The target is a DUF2218 domain-containing protein from Cyanophyceae.

Target sequence: MNHQPFSTQGSSAAFEKEALKRFRQLTALLPSRCQIYREVWGESTVLTLDFEACPTQLATVKDQAMMLLLVADHLGLAQSLLFRLGPKIEGWINFATTDS

Starting binder, a nanobody numbered sequentially along its chain: QVQLVESGGALVQPGGSLRLSCAASGFTFPTQGLRWYRQAPGKEREWVAGILVVLDSITYEDSVEGRFTISRDDARNTVYLQMNSLKPEDTAVYYCTKVVLNPGGTRATRYWGQGTQVTVSS

Predicted complex (target, then binder):
Amino acid sequence: MNHQPFSTQGSSAAFEKEALKRFRQLTALLPSRCQIYREVWGESTVLTLDFEACPTQLATVKDQAMMLLLVADHLGLAQSLLFRLGPKIEGWINFATTDS
Amino acid sequence: QVQLVESGGALVQPGGSLRLSCAASGFTFPTQGLRWYRQAPGKEREWVAGILVVLDSITYEDSVEGRFTISRDDARNTVYLQMNSLKPEDTAVYYCTKVVLNPGGTRATRYWGQGTQVTVSS
């Protein structure tokens, strides 16, 4: 269940819950109706921002995607972001590589 | 040319201490946005600690909180990781890494150091 904090890693589910709370606090721009959670995609974990409940705010928040990614990385949540409208993927944001 | 160089890795006994250094050169704000990651044999790299000066935030992974302390020395362009009460499960190559935003904030680039080996064994 990608929408639940998981407890099988070395770090606790309490860590993940606190880190997501700190993500909202540090970024201070997410609508309260935007759901945030971690998902597994292949061998990667992403931080998902789901705007199904607030779709008109997606574009404004997406304009800040690099700052959001920087904070997610700082907190150890993820190294990429996934923007969703429920089942629809609206963006996938990664760090640029030094070779590109 | 930008560069991140880790040092201070060694073989230590359980319960021992080490201080790792990450020297950053060629960056506009050398100690901003530095993080520590580690990679044990056969495992993926995992986040250990981060410092984000612009937001006054220092964070640690659960298993190291209380034992590891990140700090910085802007005069030396260096971030440190003080590791106390070391355990065999802390054995890994430790990498420092840095995230840089371009001036417009539209691109974030991650740079990695070469790593320094920490081995904790009896």

All structures and outcomes below come from computation and were not measured by experiment.

## Variant 1

The binder replacements are G to E at position 50, L to I at position 55 and R to Y at position 107. Originally, L55 packs against target L26, while G50 and R107 graze target H74 and M66, respectively. Should the binder carry all three, its predicted affinity falls sharply. No reliable pose emerges, so the cause is unresolved. The starting design remains the running best.

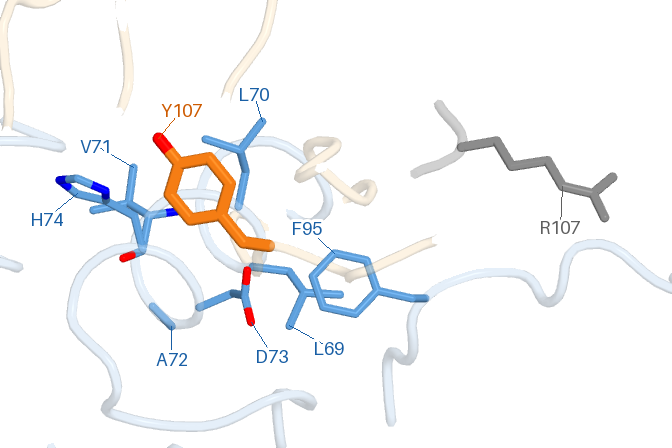
R to Y at position 107 is overlaid on the earlier pose near target L69 to H74 and F95, with the old side chain gray, the new one orange and target residues blue. Only one of the repeated predictions is pictured each time, with dashes for its possible hydrogen bonds; the description keeps to bonds found in a majority of the models.

## Variant 2

This variant combines L to F at position 52, L to N at position 55 and L to W at position 101. Binder L52 rests on target L70 and H74, L55 on target L26, and L101 on target M66 and L70. Carrying these replacements, the binder forms a weaker predicted interaction than the running best. Its placement is uncertain, but added bulk or polarity may disturb the leucines' hydrophobic packing.

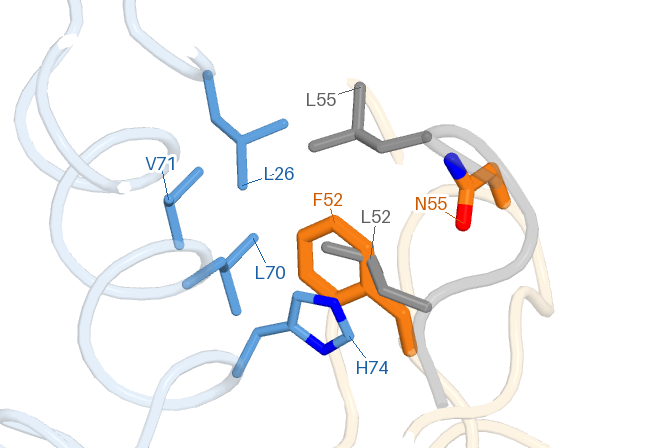
L to F at position 52 and L to N at position 55 appear with target L26, L70, V71 and H74.

## Variant 3

CDR2 receives S to I at position 57 and I to L at position 58. Binder S57 hydrogen bonds to target R22 and H74, which I58 only brushes. Benchmarked against the running best, the variant ranks far lower for predicted binding. It has no dependable pose; one possible cause is that isoleucine lacks serine's hydrogen-bonding hydroxyl.

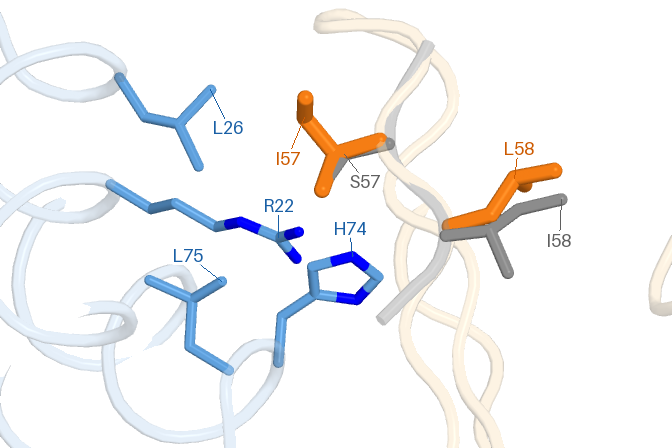
S to I at position 57 and I to L at position 58 appear with target R22, L26, H74 and L75.

## Variant 4

The replacements are I to Y at position 51, L to Q at position 52 and R to G at position 107. Of the old residues, only L52 makes substantial contact, against target L70 and H74. With these in place, the binder is predicted to underperform the running best. Lost hydrophobic packing at position 52 may contribute, though the pose is too uncertain to tell.

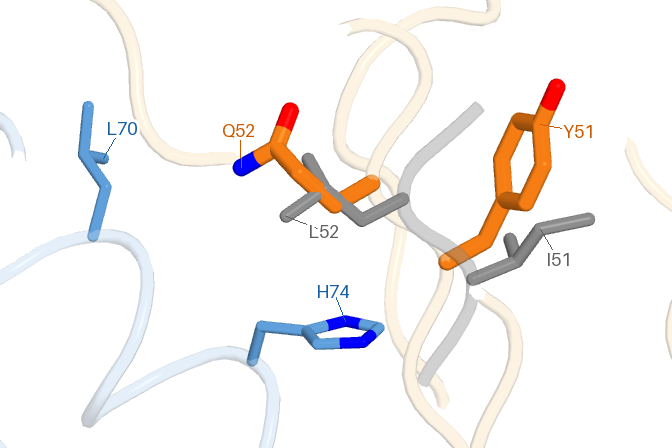
L to Q at position 52 and I to Y at position 51 appear with target L70 and H74.

## Variant 5

CDR3 receives A to L at position 108. Binder A108 touches target M66 and F95 and shares a backbone hydrogen bond with target A96. Should the binder carry this replacement, its predicted affinity rises, and the variant becomes the running best.

L108 keeps those contacts and also reaches target L69 and L70, probably filling a hydrophobic patch that alanine is too short to cover. Elsewhere, binder Q32 and L52 gain packing on target L70 and V71, respectively, while binder Y37 loses target D73 and Q79.

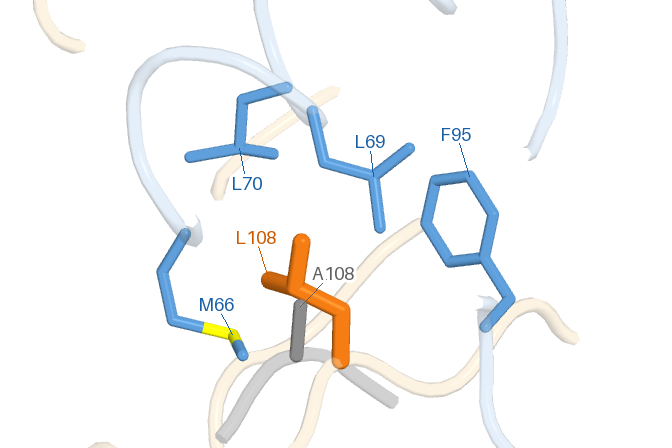
A to L at position 108 appears with target M66, L69, L70 and F95.

## Variant 6

The single replacement is L to V at position 55, where the leucine lies against target L26. Carrying valine, the binder forms a much weaker predicted interaction than the running best. No trustworthy pose results, but a shorter side chain that branches next to the backbone may fit this site poorly.

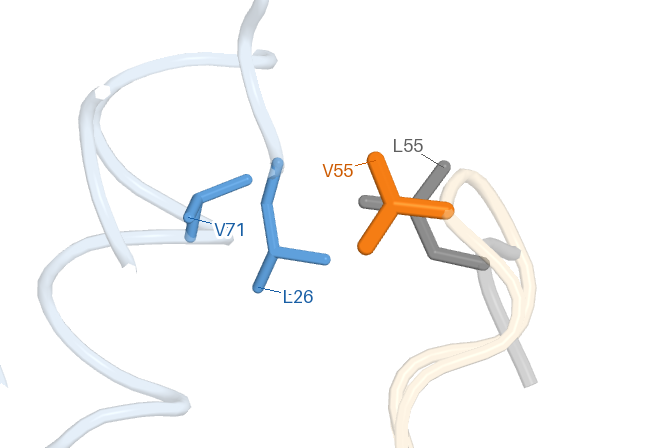
L to V at position 55 appears with target L26 and V71.

## Variant 7

This variant pairs R to E at position 35 with R to G at position 107. Binder R35, in CDR1, forms a salt bridge with target D73 and hydrogen bonds to the backbone of target D73 and H74; R107 rests on target A96. Against the running best, the variant ranks far lower for predicted binding. Its pose is unresolved, but E35 would plausibly repel the aspartate that arginine attracts.

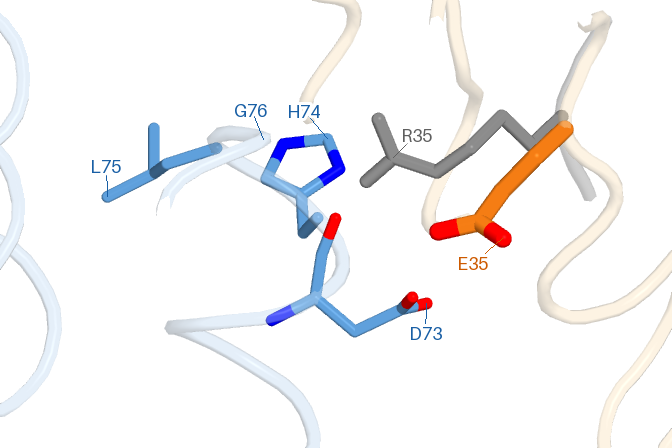
R to E at position 35 is overlaid on the earlier pose near target D73, H74, L75 and G76.

## Variant 8

CDR2 receives L to E at position 52, where the leucine contacts target L70, V71 and H74. With glutamate in place, the binder is predicted to fall far short of the running best. It cannot be placed reliably, and a likely reason is the cost of burying a charge against a largely hydrophobic stretch of helix.

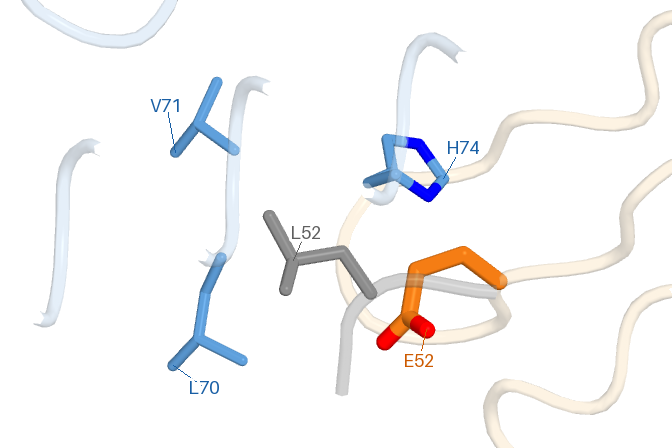
L to E at position 52 appears with target L70, V71 and H74.

## Variant 9

The replacements are T to V at position 59 and R to F at position 110. Binder T59 hydrogen bonds to the backbone of target H74, and R110 forms a salt bridge with target D73. Should the binder carry both, its predicted affinity drops steeply. Although no clear pose emerges, neither new side chain can make these polar interactions, and either loss could matter.

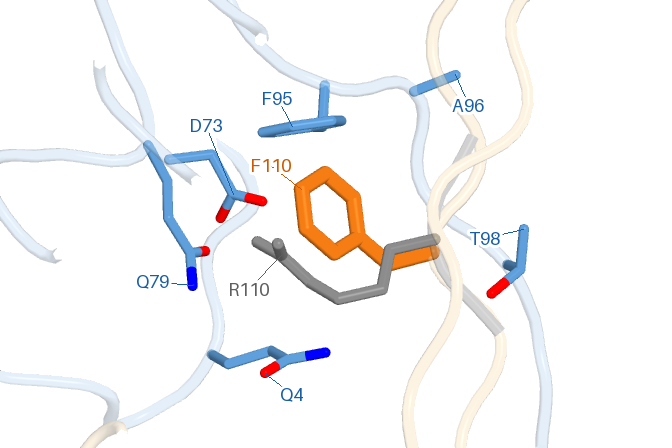
R to F at position 110 is overlaid on the earlier pose near target D73, Q79, F95, A96 and T98.

## Variant 10

This variant combines Q to L at position 32, S to D at position 57 and T to V at position 109. Binder Q32 touches target L70, S57 hydrogen bonds to target H74, and T109 touches target T98. Carrying these replacements, the binder forms a much stronger predicted interaction than the running best, and all three are carried forward.

D57 keeps the hydrogen bonds, adds a salt bridge with target R22 and contacts target L26. L32 and V109 meet the same partners as before with less polar side chains. Binder R107 also gains hydrogen bonds to target N94 and the F95 backbone. The new charge pair is a plausible contributor, but no replacement is tested alone.

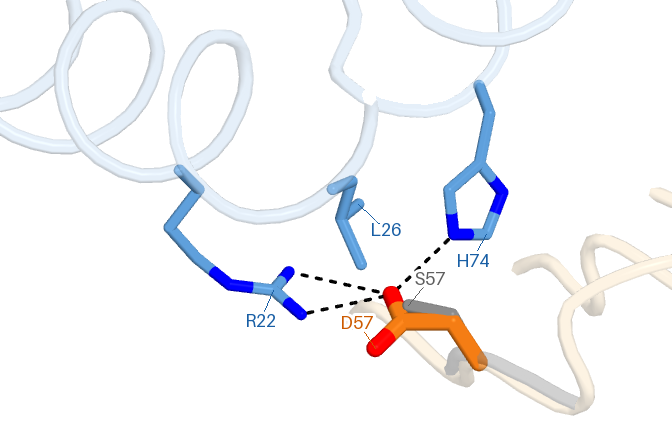
S to D at position 57 appears with target R22, L26 and H74.

## Variant 11

CDR3 receives V to T at positions 99 and 100 and R to Q at position 107. Binder V99 touches target F95, V100 has no steady contact, and R107 hydrogen bonds to target N94 and F95. Benchmarked against the running best, the variant ranks about equally for predicted binding and is not retained.

T99 still touches target F95, and Q107 hydrogen bonds to the side chain and backbone of target N94, suggesting that position 107 can do without a charge. Binder E46 and W47 gain contact with target Q9.

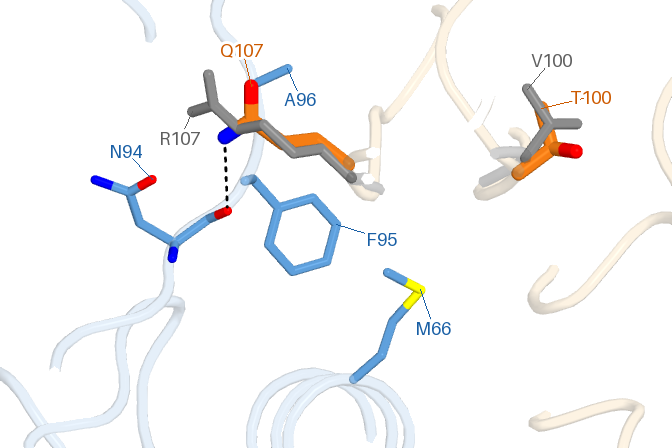
R to Q at position 107 and V to T at position 100 appear with target M66, N94, F95 and A96.

## Variant 12

The replacements are F to R at position 29 and V to T at position 100. Neither old residue contacts the target consistently. With both in place, the binder is predicted to outbind the running best, which it replaces.

The new residues also lack steady contacts. Binder framework residues E46 and W47 engage target Q9, but they do so in variant 11 without a gain, so the contacts do not explain the result.

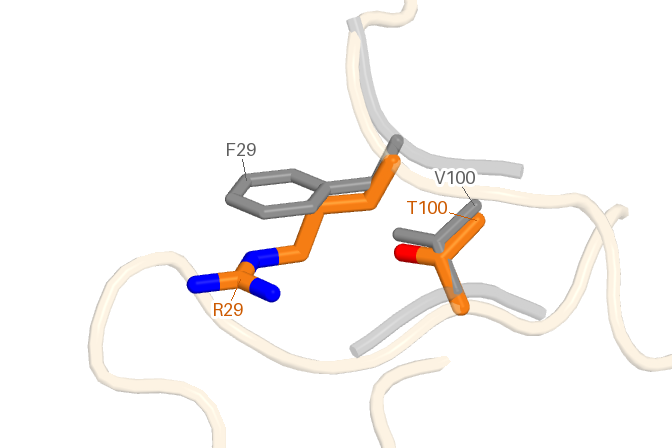
F to R at position 29 and V to T at position 100 appear with no target residue close enough to draw.

## Variant 13

The single replacement is R to L at position 107. The arginine hydrogen bonds to target N94 and the F95 backbone and rests on target A96. Should the binder carry leucine here, its predicted affinity falls sharply. L107 keeps only the A96 contact, and binder V54 loses target M67. Together with the tolerated glutamine, this suggests that hydrogen bonding matters at position 107.

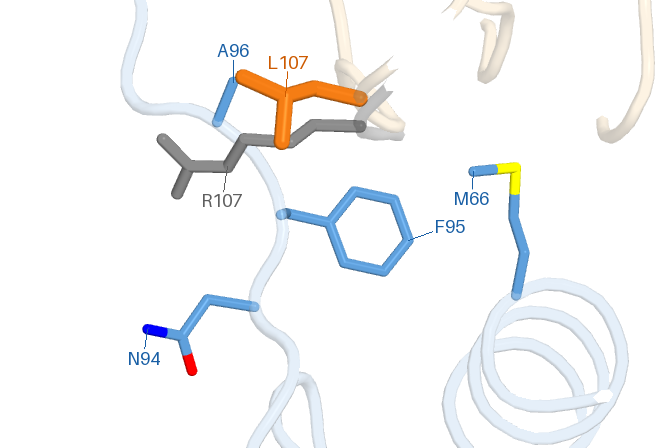
R to L at position 107 appears with target M66, N94, F95 and A96.

## Variant 14

This variant combines I to L at position 58, R to W at position 107 and R to N at position 110. Binder I58 grazes target H74, R107 bonds to target N94 and F95, and R110 pairs with target D73. Carrying these replacements, the binder forms a weaker predicted interaction than the running best.

W107 spreads over target A65, M66, I93, F95 and A96 and hydrogen bonds to the N94 backbone, while binder L58 stays peripheral. Binder N110 lacks the salt bridge, a loss that may outweigh the added packing.

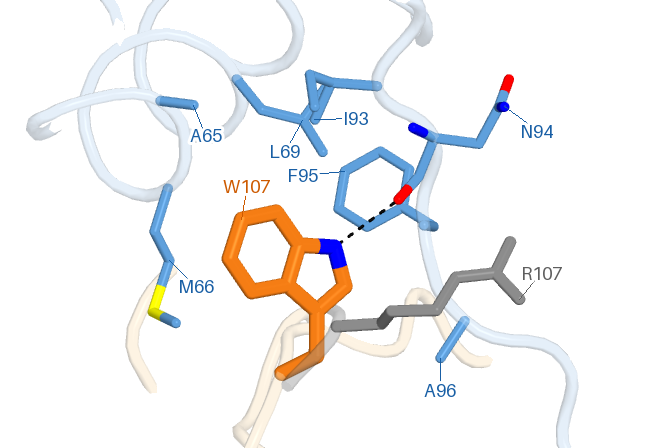
R to W at position 107 appears with target A65, M66, L69 and I93 to A96.

## Variant 15

The replacements are L to I at position 55 and R to I at position 107. Binder L55 contacts target L26, and R107 engages target N94 to A96. Against the running best, the variant ranks far lower for predicted binding. I55 still reaches target L26, but I107 makes no hydrogen bonds and only skims target A96. This echoes variant 13, although position 55 may also contribute.

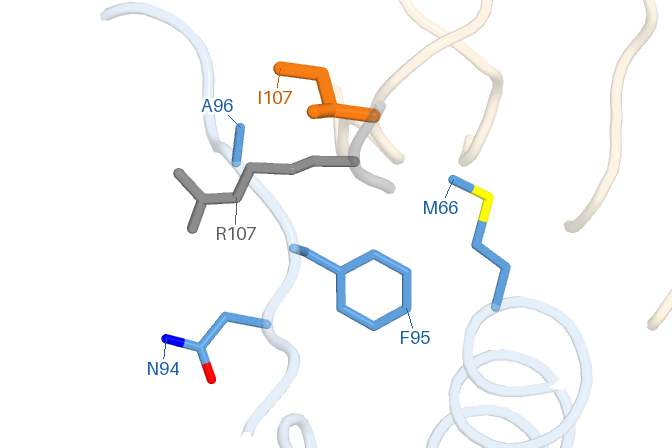
R to I at position 107 appears with target M66, N94, F95 and A96.

## Variant 16

This variant carries R to E at position 35, R to S at position 107 and L to F at position 108. Binder R35 pairs with target D73, R107 bonds to target N94 and F95, and L108 covers target M66, L69, L70 and F95. With these replacements in place, the binder is predicted to underperform the running best by a wide margin.

F108 covers the same patch, but E35 puts a negative charge near target D73, and S107 makes only glancing contact. These last two changes are the likelier causes.

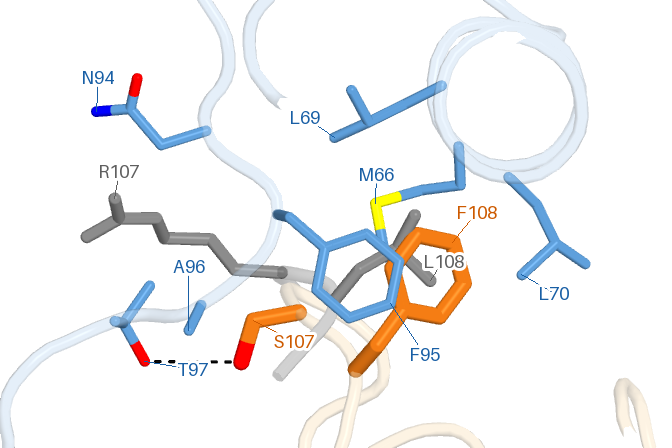
L to F at position 108 and R to S at position 107 appear with target M66, L69, L70 and N94 to T97.

## Variant 17

The replacements are L to W at position 55 and G to W at position 105. Binder L55 lies against target L26, and G105 brushes target M66. Should the binder carry both, its predicted affinity holds about steady, and the running best is unchanged. W55 extends across target L26, M67 and V71, while binder W105 remains marginal. Binder V54 loses target M67, which may offset the extra packing.

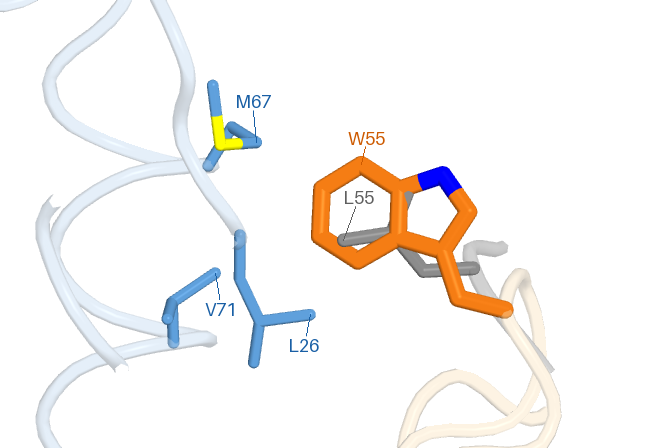
L to W at position 55 appears with target L26, M67 and V71.

## Variant 18

CDR3 receives L to Y at position 108 and R to A at position 110. Binder L108 covers the target's hydrophobic patch, and R110 pairs with target D73. Carrying both replacements, the binder forms a much weaker predicted interaction than the running best. The pose shifts, Y108 misses target L69, and A110 cannot form the salt bridge. Either replacement could be responsible.

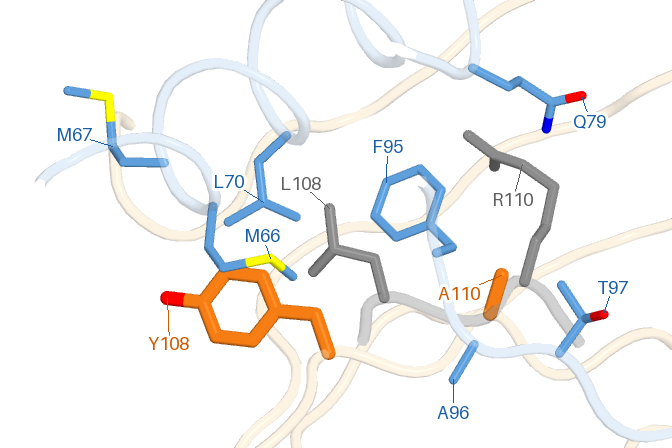
L to Y at position 108 and R to A at position 110 appear with target M66, L70, Q79, F95 and A96.

## Overall best design

Variant 12 is the overall best and ranks far above the start for predicted binding. It carries F to R at position 29, Q to L at position 32, S to D at position 57, V to T at position 100, A to L at position 108 and T to V at position 109.

Final sequence: QVQLVESGGALVQPGGSLRLSCAASGFTRPTLGLRWYRQAPGKEREWVAGILVVLDDITYEDSVEGRFTISRDDARNTVYLQMNSLKPEDTAVYYCTKVTLNPGGTRLVRYWGQGTQVTVSS

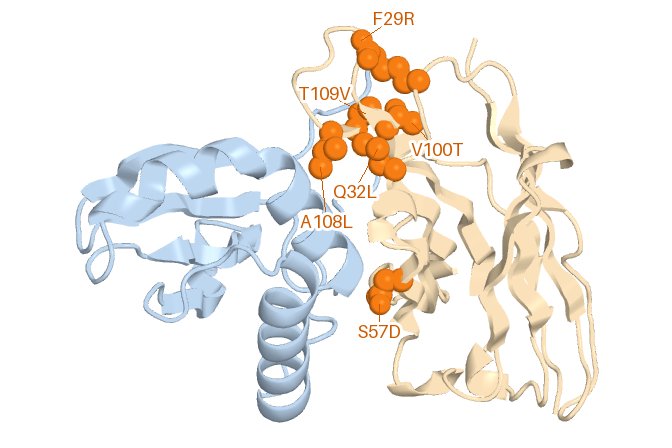
The final complex shows the target in pale blue and the binder in pale orange, with side chains that differ from the start as orange spheres.

## What the predictions favor

The predictions favor hydrophobic packing flanked by matched polar groups. Leucine at binder position 108 covers target M66, L69, L70 and F95, and leucines at positions 32 and 52 also meet target L70. Position 55, facing target L26, suits leucine and appears to tolerate tryptophan.

Around this packing, the favored design has arginines at positions 35 and 110 to pair with target D73, aspartate at 57 for target R22 and H74, and threonine at 59 for the H74 backbone. These preferences are inferred from combined replacements. Position 107 favors a long hydrogen-bonding side chain, arginine or apparently glutamine, that reaches target N94.

Single replacements argue most directly against glutamate at binder position 52, valine at 55 and leucine at 107. Less directly, the predictions disfavor a negative charge at 35, nonpolar side chains at 57 or 59, and loss of arginine at 110.